The target is a DUF6984 domain-containing protein from the Rhizobium/Agrobacterium group.

Target sequence: MSQAWRDLTNSERQLIELLLAKEFPGAHALRSQLETAKVSAIDAEGSLQFRVSGALANVQQRVPTEGYYFDTEGVDYRPAVNVLLHVVEGKLHELEVYKDDGSAIETSLNAVDISRFHLP

Starting antibody Fv, numbered sequentially along each chain: VH: QVQLQESGPGLVKPSQTLSLTCSFSGFSLSKRSIGVGWIRQPSGKGLEWLAHIYGDDEKYYNPSLKSRLTISKDTSKNQVSLKITSVTAADTAVYFCARATRTANIFDSWGQGTLVTVSS VL: DIQMTQSTSSLSASVGDRVTITCRASQSIDNYLNWYQQKPGKAVKLLIYWASNLYSGVPSRFSGSGSGTDYTLTISSLQQEDFATYFCQQGYSNSLTFGQGTKLEIK

Here is the predicted structure of the unmutated complex.
């Protein structure tokens, strides 16, 4: 079940901009696609599918761009919430969100401070 | 809890096709970044990745073996299968299946393995 | 293919020792380096991913470090249950490769 197409929230935009901050072939085209992007939620974890326009990105090596955060208080033995940005045929396609153990996400990516995200 | 179990023939004659099945529980292949992979280990030797498949049906094969390998999934049965054609004694090994994730390209939960011997 | 080299095939140590195991990639792998533990008769366990991230349920005496081509796994105070074979694996390319393994034995 997908929801209506909408603009990115400020939190979602900040996260995706962070994931695209490194320089790599095609990064500029992907950032440009983000400026007019529409998204629709596709699951309870907050994964988003994209509808974009503009020039296709020439991304040839590593996809997706990825990071993670912890949605609970705790020590080192807690599962991470993973966030992966998928590019298909040169277009932003999906922001995938999943927790390592499949349990419910307690603090969504829209509620977590962007400084809490970890990048490889 | 995530569990995976390998099943296979135990003994296979040279030139035949080896068929392996991974049955798993505690997760499904509904996420684009969650999958199942196959790794083998000949007696006294290291680990060799063979193939993996993700929930979006994207497949990756070890290039040195690709012409002999076929990986497939049956999402409704929570099963992933691997076929290896034209086996020789060099294919004698313990075969593991493991949950694969696109996050860091890891295998984060493994089965116990099943021994396959190729012998006349 | 990206070749992963663990130059030490066997290492002897005593309980309580600090142990380091090294892994070298044939090219830079941008911290896409993972560590696994294998004991006879047991399922293989993921320990570390992205060079330094401790997987859920793994004791904090395990840590990882490194960058570029050179990576290490450290066990800060060796326990009896840590005697096992340790493998590194690169996840940088979609053609995954493991190191040959380092067996950690009782001295």
């Amino acid at each position: 079940m997908s929801q209506a197409w909408r603009d990115l929230t400020n939190s979602e935009r900040q996260l995706i901009e962070l994931l695209l901050a490194k320089e790599f072939p095609g990064a500029h085209a992907l950032r440009s696609q983000l400026e007019t992007a529409k998204v629709s939620a596709i699951d309870a974890e907050g994964s988003l599918q994209f509808r974009v326009s503009g020039a296709l990105a020439n991304v040839q090596q590593r996809v997706p761009t990825e990071g993670y955060y912890f949605d609970t208080e705790g020590v080192d033995y807690r599962p991470a919430v993973n966030v992966l940005l998928h590019v298909v045929e040169g277009k932003l396609h999906e922001l995938e969100v999943y927790k390592d153990d499949g349990s419910a996400i307690e603090t969504s990516l829209n509620a977590v401070d962007i400084s809490r995200f970890h990048l490889p | 809890q995530v569990q995976l179990q390998e099943s296979g023939p135990g003994l296979v004659k040279p030139s035949q096709t080896l068929s392996l099945t991974c049955s798993f529980s505690g997760f499904s292949l509904s996420k684009r970044s969650i999958g199942v992979g196959w790794i083998r280990q000949p007696s006294g030797k290291g680990l060799e990745w063979l193939a993996h498949i993700y929930g979006d049906d994207e497949k990756y094969y070890n290039p040195s073996l690709k012409s002999r390998l076929t990986i497939s999934k049956d999402t409704s049965k929570n099963q992933v299968s691997l076929k290896i054609t034209s086996v020789t004694a060099a294919d004698t090994a313990v075969y593991f299946c493991a949950r694969a994730t696109r996050t860091a390209n890891i295998f984060d939960s493994w089965g116990q393995g099943t021994l396959v011997t190729v012998s006349s | 293919d990206i070749q992963m080299t663990q130059s030490t095939s066997s290492l002897s140590a005593s309980v309580g020792d600090r142990v380091t195991i090294t892994c070298r990639a044939s090219q830079s792998i941008d911290n896409y380096l993972n560590w696994y533990q294998q004991k006879p008769g047991k399922a293989v366990k993921l320990l570390i991913y992205w060079a330094s991230n401790l997987y859920s349920g793994v004791p904090s005496r395990f840590s990882g470090s490194g960058s570029g081509t050179d990576y290490t796994l450290t066990i800060s105070s060796l326990q009896q249950e840590d005697f096992a074979t340790y493998f590194c694996q690169q996840g940088y390319s979609n053609s995954l490769t493991f190191g040959q393994g380092t067996k950690l034995e009782i001295k």

Every structure and every shift in binding described here is a computed prediction, not a measurement.

## Variant 1: heavy 32, 34 and 103

With heavy R32→Y, I34→Y and T103→Q, affinity is estimated to be far lower than that of the starting design, which remains the template, the best design so far. In the template, heavy R32 forms a salt bridge with target E94, while heavy I34 and T103 both meet target Y98. The variant cannot be placed reliably on the target. Lost charge and added bulk are both plausible causes.

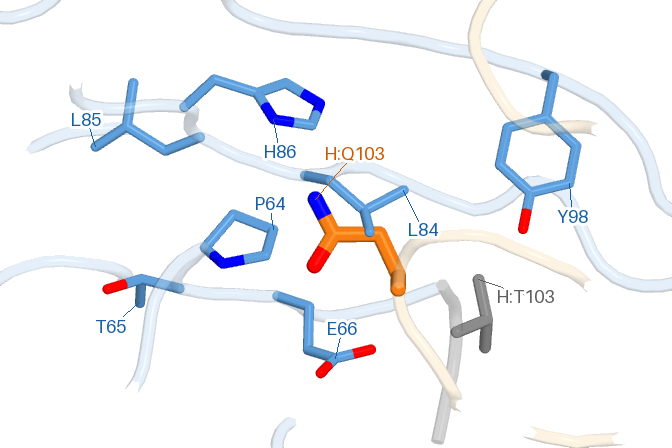
Heavy T103→Q is overlaid on the template's pose, with the old side chain gray, the new one orange and target residues, including E66, L84 and Y98, blue. These views use one predicted model apiece and draw its polar contacts as dashes; the text follows the consensus of the predictions, so the two can differ.

## Variant 2: heavy 31 and 33, light 54

If heavy K31→G and S33→D and light L54→I were made, binding would be expected to suffer severely. Heavy K31 pairs with target D43 and E45, and heavy S33 hydrogen-bonds to target E96; light L54 has no steady partner. No trustworthy complex emerges, but removing a positive charge and adding a negative one probably suits this acidic patch poorly.

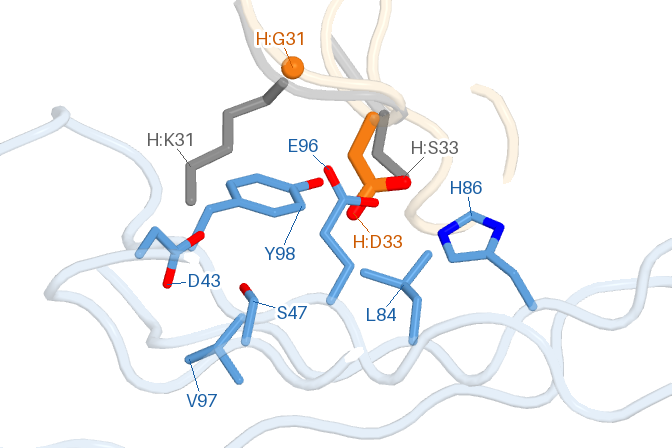
Heavy K31→G and S33→D are overlaid on the template's pose near target D43, E96 and Y98.

## Variant 3: light 30, 50 and 56

In the model, light D30→E, W50→K and S56→M leave the binder about as sticky as before. Light W50 lies against target E66, Y68 and P120, whereas lysine keeps only P120. Meanwhile, light M56 settles against target residues 77–79, D100 and D101, making much more contact than the serine. Gains and losses may cancel, and the template stays.

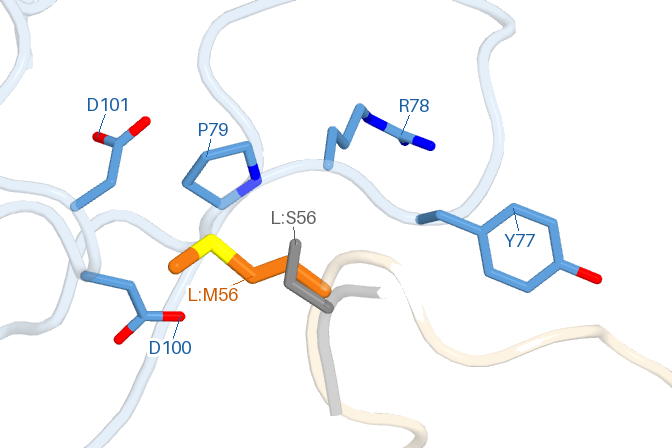
Light S56→M is shown with target Y77, R78, P79, D100 and D101.

## Variant 4: heavy 102 and 103

The variant with heavy R102→F and T103→F is predicted to lose much of its affinity. Heavy R102 only grazes the target, but heavy T103 rests against target N82 and hydrogen-bonds to Y98. A phenylalanine side chain cannot make that bond, and two rings may crowd the site, although the variant's placement is too uncertain to confirm this.

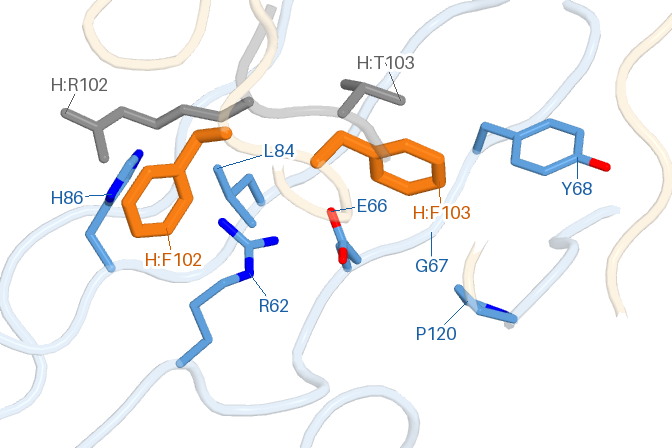
Heavy R102→F and T103→F appear with target R62, E66, L84 and H86.

## Variant 5: heavy 31 and 33

Heavy K31→I with S33→I is a large predicted loss for binding. Isoleucine can reproduce neither the lysine's salt bridges to target D43 and E45 nor the serine's side-chain hydrogen bond to target E96. No dependable binding mode is found. Like variant 2, this suggests that the acidic patch prefers positive charge and hydrogen-bond donors.

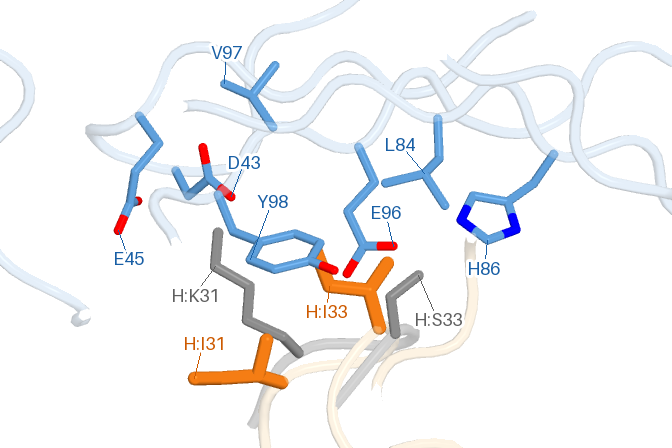
Heavy K31→I and S33→I are overlaid on the template's pose beside target D43, E45 and E96.

## Variant 6: heavy 102, light 32 and 92

With heavy R102→Y and light Y32→A and Y92→W, estimated affinity falls far below the template's. Light Y32 hydrogen-bonds to target E66, while the other two original residues make only glancing contact. Losing that bond, or a positive charge near E66, may matter, but the modelled complex is too uncertain to say.

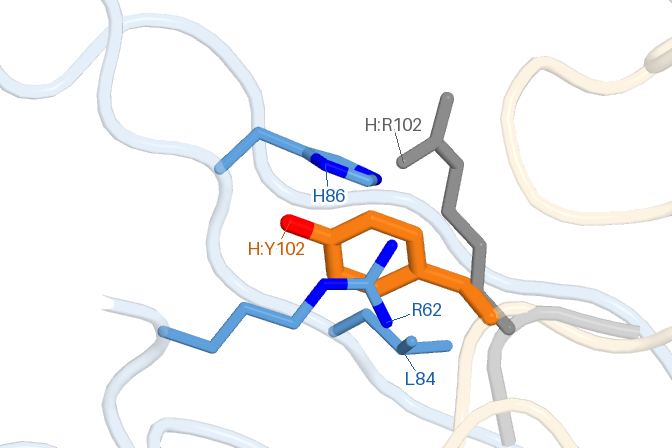
Heavy R102→Y is shown with target R62, L84 and H86.

## Variant 7: heavy 101, 103 and 106

Making heavy T101→S, T103→S and I106→R is expected to improve binding. Heavy S101 hydrogen-bonds to target Y98, which the threonine only brushes. Heavy S103 bonds to target E66 and N82 and holds Y98 through its backbone. Heavy R106 forms a salt bridge with target D100, where isoleucine has no steady contact. Elsewhere, light N94 gains a bond to target R62, and light Y32 loses its bond to target E66.

Serine keeps threonine's hydroxyl without its methyl group, which may let the loop fit more closely while arginine adds a complementary charge. All three changes enter the template.

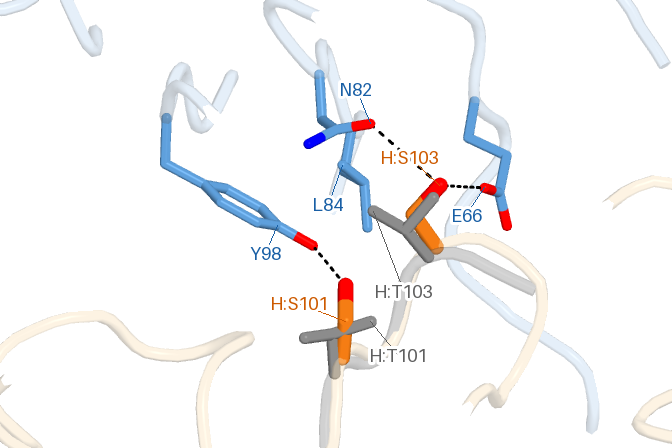
Heavy T101→S and T103→S appear with target E66, N82, L84 and Y98.

## Variant 8: heavy 32 and 103, light 53

In the model, heavy R32→T and S103→Y with light N53→Y render the binder far less sticky. The changes remove the arginine that pairs with target E94, put a large ring where serine bonds to target E66 and N82, and enlarge the residue beside target Y68. With no credible placement for the variant, their effects cannot be separated.

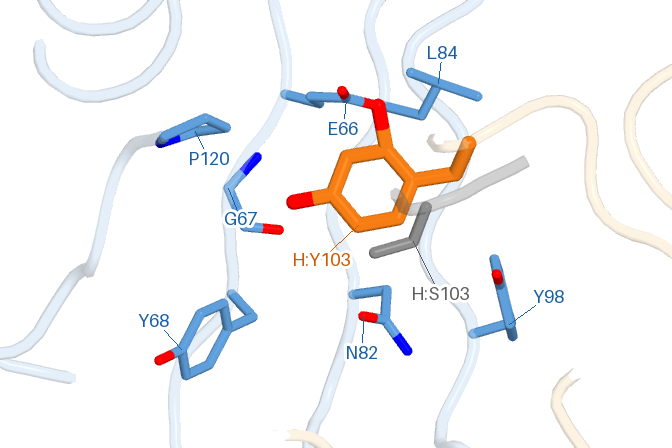
Heavy S103→Y is shown with target E66, Y68, N82 and Y98.

## Variant 9: heavy 103 and 106, light 53

The variant with heavy S103→M and R106→D and light N53→L is predicted to lose a great deal of affinity. Heavy M103 touches target E66, N82 and L84 but lacks the serine's hydrogen bonds, and heavy S101 loses its bond to target Y98. Heavy D106 trades the salt bridge with target D100 for one with R78, while light L53 stays against target Y68. The new contacts apparently cannot replace the polar network.

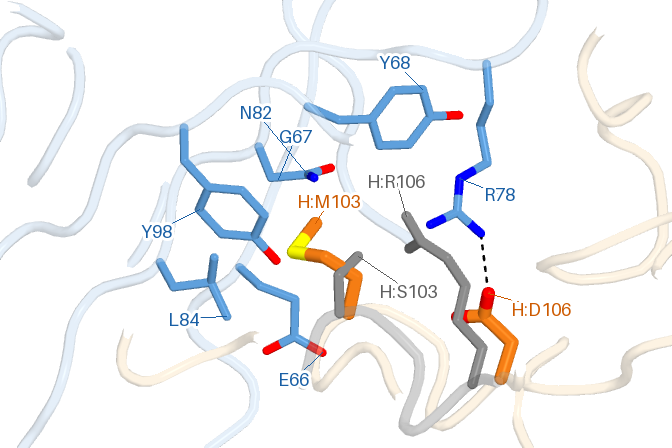
Heavy S103→M and R106→D appear with target E66, R78, N82 and L84.

## Variant 10: heavy 105, light 32 and 56

Heavy N105→Q with light Y32→Q and S56→E is a predicted loss for binding. The two glutamines give up only faint contacts. Light S56, however, touches target Y77 and bonds to the backbone of R78, whereas glutamate lies against target P79, close to D101. Repulsion between the two acids is a reasonable explanation, along with a lost bond from light N94 to target R62.

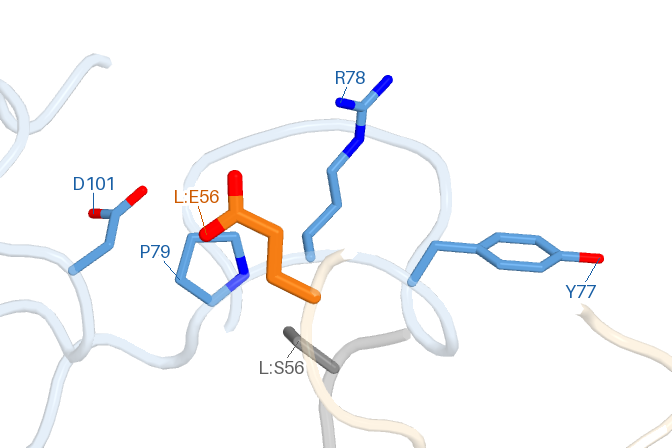
Light S56→E is shown with target Y77, R78, P79 and D101.

## Variant 11: light 30, 50 and 92

With light D30→Y, W50→H and Y92→D, affinity is estimated to be close to the template's. Light H50 keeps a ring against target Y68 and P120 and hydrogen-bonds to E66. The salt bridge from light D30 to target K22 disappears, while light D92 forms one with target R62, which loses its bond to light N94. The exchange seems even, and the template stays.

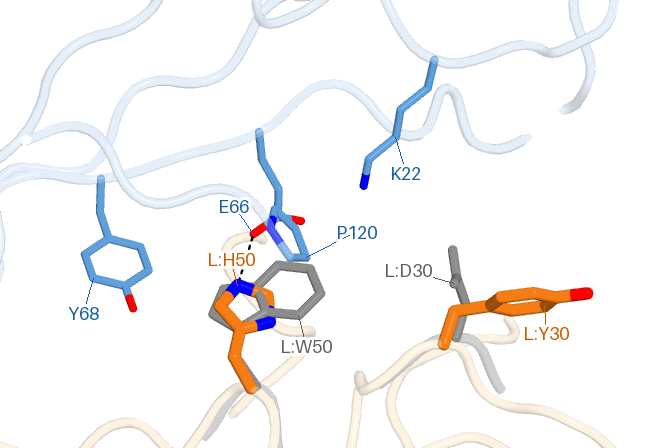
Light W50→H and D30→Y appear with target K22, E66, Y68 and P120.

## Variant 12: heavy 33, light 53

If heavy S33→H and light N53→L were made, predicted binding would weaken. Histidine keeps the serine's bonds to target E96 but not the one to H86, and neighboring heavy K31 and I34 lose contact with target Y98. The larger side chain may displace the loop, outweighing added contacts such as that of light L53 with target F70.

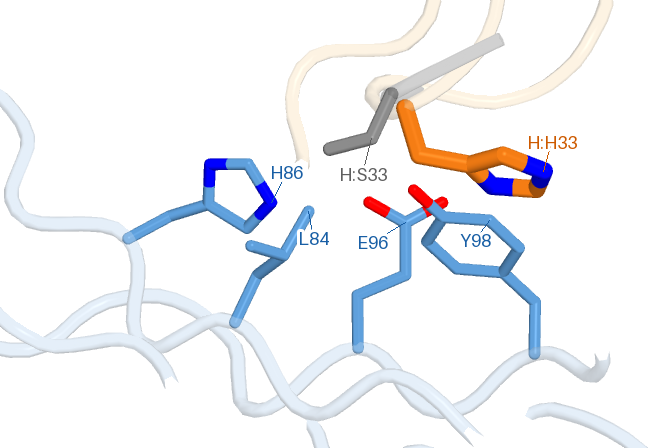
Heavy S33→H is shown with target L84, H86, E96 and Y98.

## Variant 13: heavy 103 and 106, light 53

As computed, heavy S103→P and R106→A with light N53→R make the binder much less sticky. Proline, having neither a hydroxyl nor a backbone NH, rests on target E66 and L84 without the serine's hydrogen bonds. Alanine gives up the salt bridge to target D100. A new bond from light R53 to target N82 appears to be too little compensation.

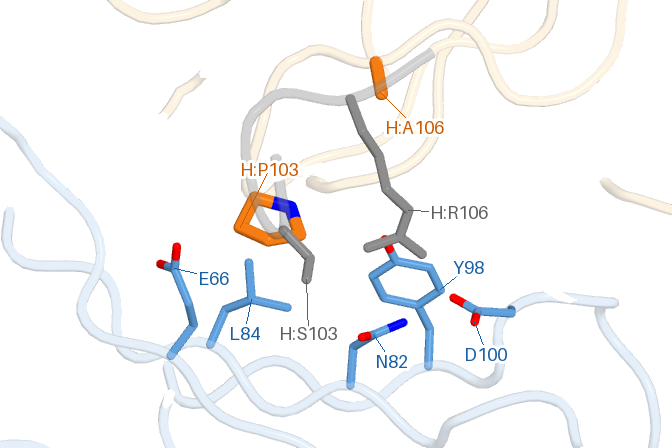
Heavy S103→P and R106→A appear with target E66, N82, Y98 and D100.

## Variant 14: heavy 103, light 30 and 53

The variant with heavy S103→L and light D30→S and N53→R is expected to lose affinity. Leucine sits against target E66, N82 and L84 but makes no hydrogen bonds, probably a poor exchange at so polar a site. Light S30 also forfeits the salt bridge to target K22, although light R53 gains a bond to target Y68.

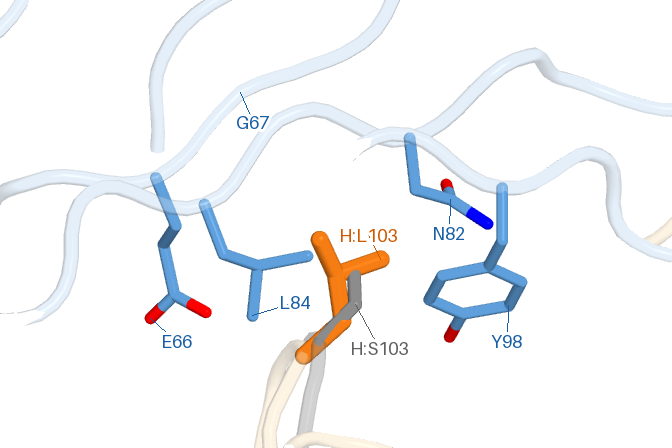
Heavy S103→L is shown with target E66, N82, L84 and Y98.

## Variant 15: heavy 31 and 106, light 49

Heavy K31→N and R106→H with light Y49→N is a large computed loss for binding. Light Y49, a framework residue, only skims the target, but heavy K31 pairs with target D43 and E45, and heavy R106 with target D100. The variant has no reliable modelled position. Since asparagine is neutral and histidine mostly so, lost charge pairing is the likeliest reason.

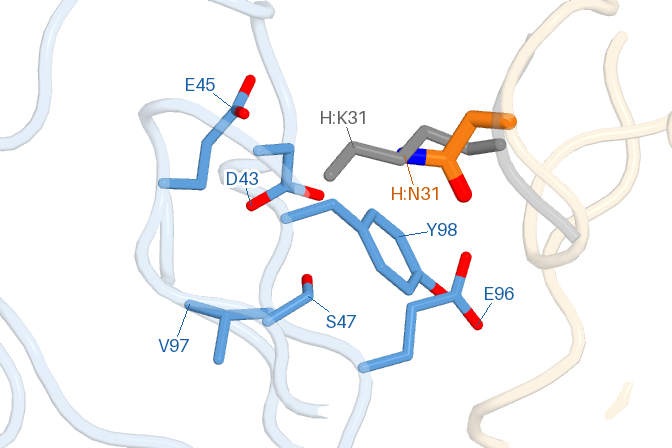
Heavy K31→N is overlaid on the template's pose near target D43, E45 and Y98.

## Variant 16: light 31 and 53

With light N31→G and N53→Q, affinity is estimated to be higher than the template's. Light N53 simply leans on target Y68; glutamine, one methylene longer, also hydrogen-bonds to it and reaches target F70. This may explain the gain. Light 31 makes no steady contact before or after, though glycine could affect the loop's shape. Both changes join the template.

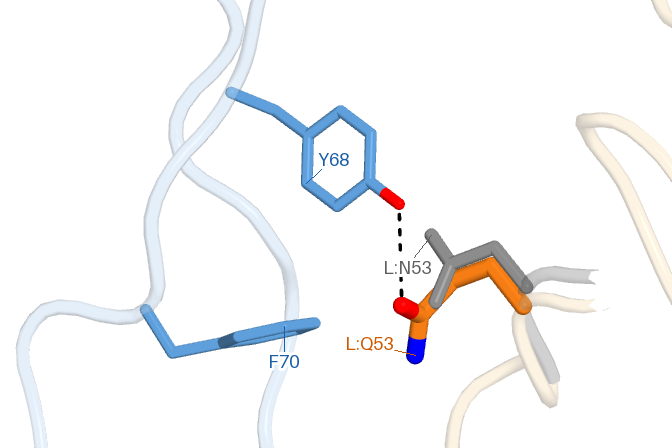
Light N53→Q is shown with target Y68 and F70.

## Variant 17: heavy 104 and 108, light 30

Making heavy A104→N and D108→L and light D30→S is predicted to improve binding. Heavy D108 sits near the like charge of target D100, whereas leucine rests against that residue, presumably relieving repulsion. Heavy N104 turns a glancing contact with target E66 into a backbone hydrogen bond. Light S30 meets target P120, where this template's aspartate has no steady partner.

Nearby, heavy S101 and R102 gain bonds to target D100 and Y98, respectively, while heavy K31 and R32 lose theirs to target V97 and H93. All three changes are kept and share the credit.

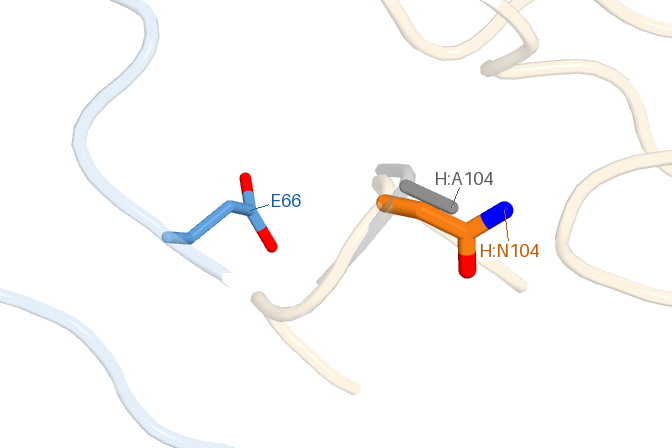
Heavy A104→N is shown with target E66.

## What the target favors

The best design is variant 17, which also carries the changes of variants 7 and 16. It is predicted to bind far better than the starting design, with a confidently modelled interface.

Final sequence: VH: QVQLQESGPGLVKPSQTLSLTCSFSGFSLSKRSIGVGWIRQPSGKGLEWLAHIYGDDEKYYNPSLKSRLTISKDTSKNQVSLKITSVTAADTAVYFCARASRSNNRFLSWGQGTLVTVSS VL: DIQMTQSTSSLSASVGDRVTITCRASQSISGYLNWYQQKPGKAVKLLIYWASQLYSGVPSRFSGSGSGTDYTLTISSLQQEDFATYFCQQGYSNSLTFGQGTKLEIK

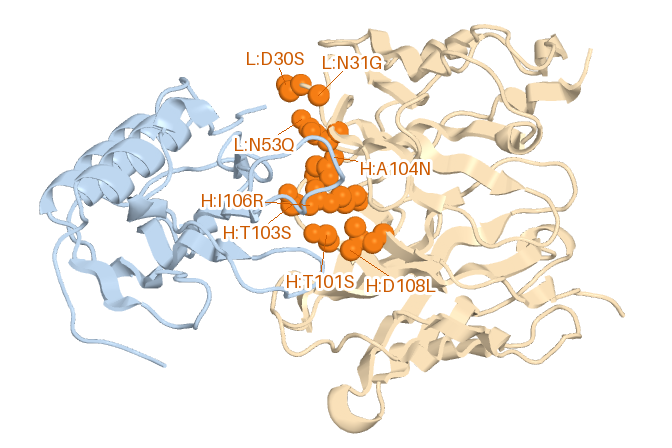
The final complex shows the target in pale blue and the binder in pale orange, with side chains that differ from the start as orange spheres.

The predictions favor positive charges facing the target's acids: heavy K31 at target E45, heavy R32 at target E94 and heavy R106 at target D100. Alongside them, they favor small hydrogen-bonding side chains, with heavy S33 at target E96, heavy S101 at target Y98 and D100, and heavy S103 at target E66 and N82. Heavy I34 adds contact with target Y98, and heavy R102 with target L84 and H86.

On the light chain, the favored arrangement places the rings of Y32 and W50 against target E66 and P120, and a glutamine at 53 against target Y68 and F70. Light 50 appears to allow some latitude, since lysine and histidine each occur in variants that hold level while gaining contacts elsewhere.

The predictions argue against removing the positive charges, enlarging heavy 33 or 103, putting proline at heavy 103, or placing acids beside target E96, D100 or D101. Every variant combines changes, so these preferences are inferences. Taken together, they favor matched charges and compact hydrogen-bonding residues over extra hydrophobic bulk at the center of the interface.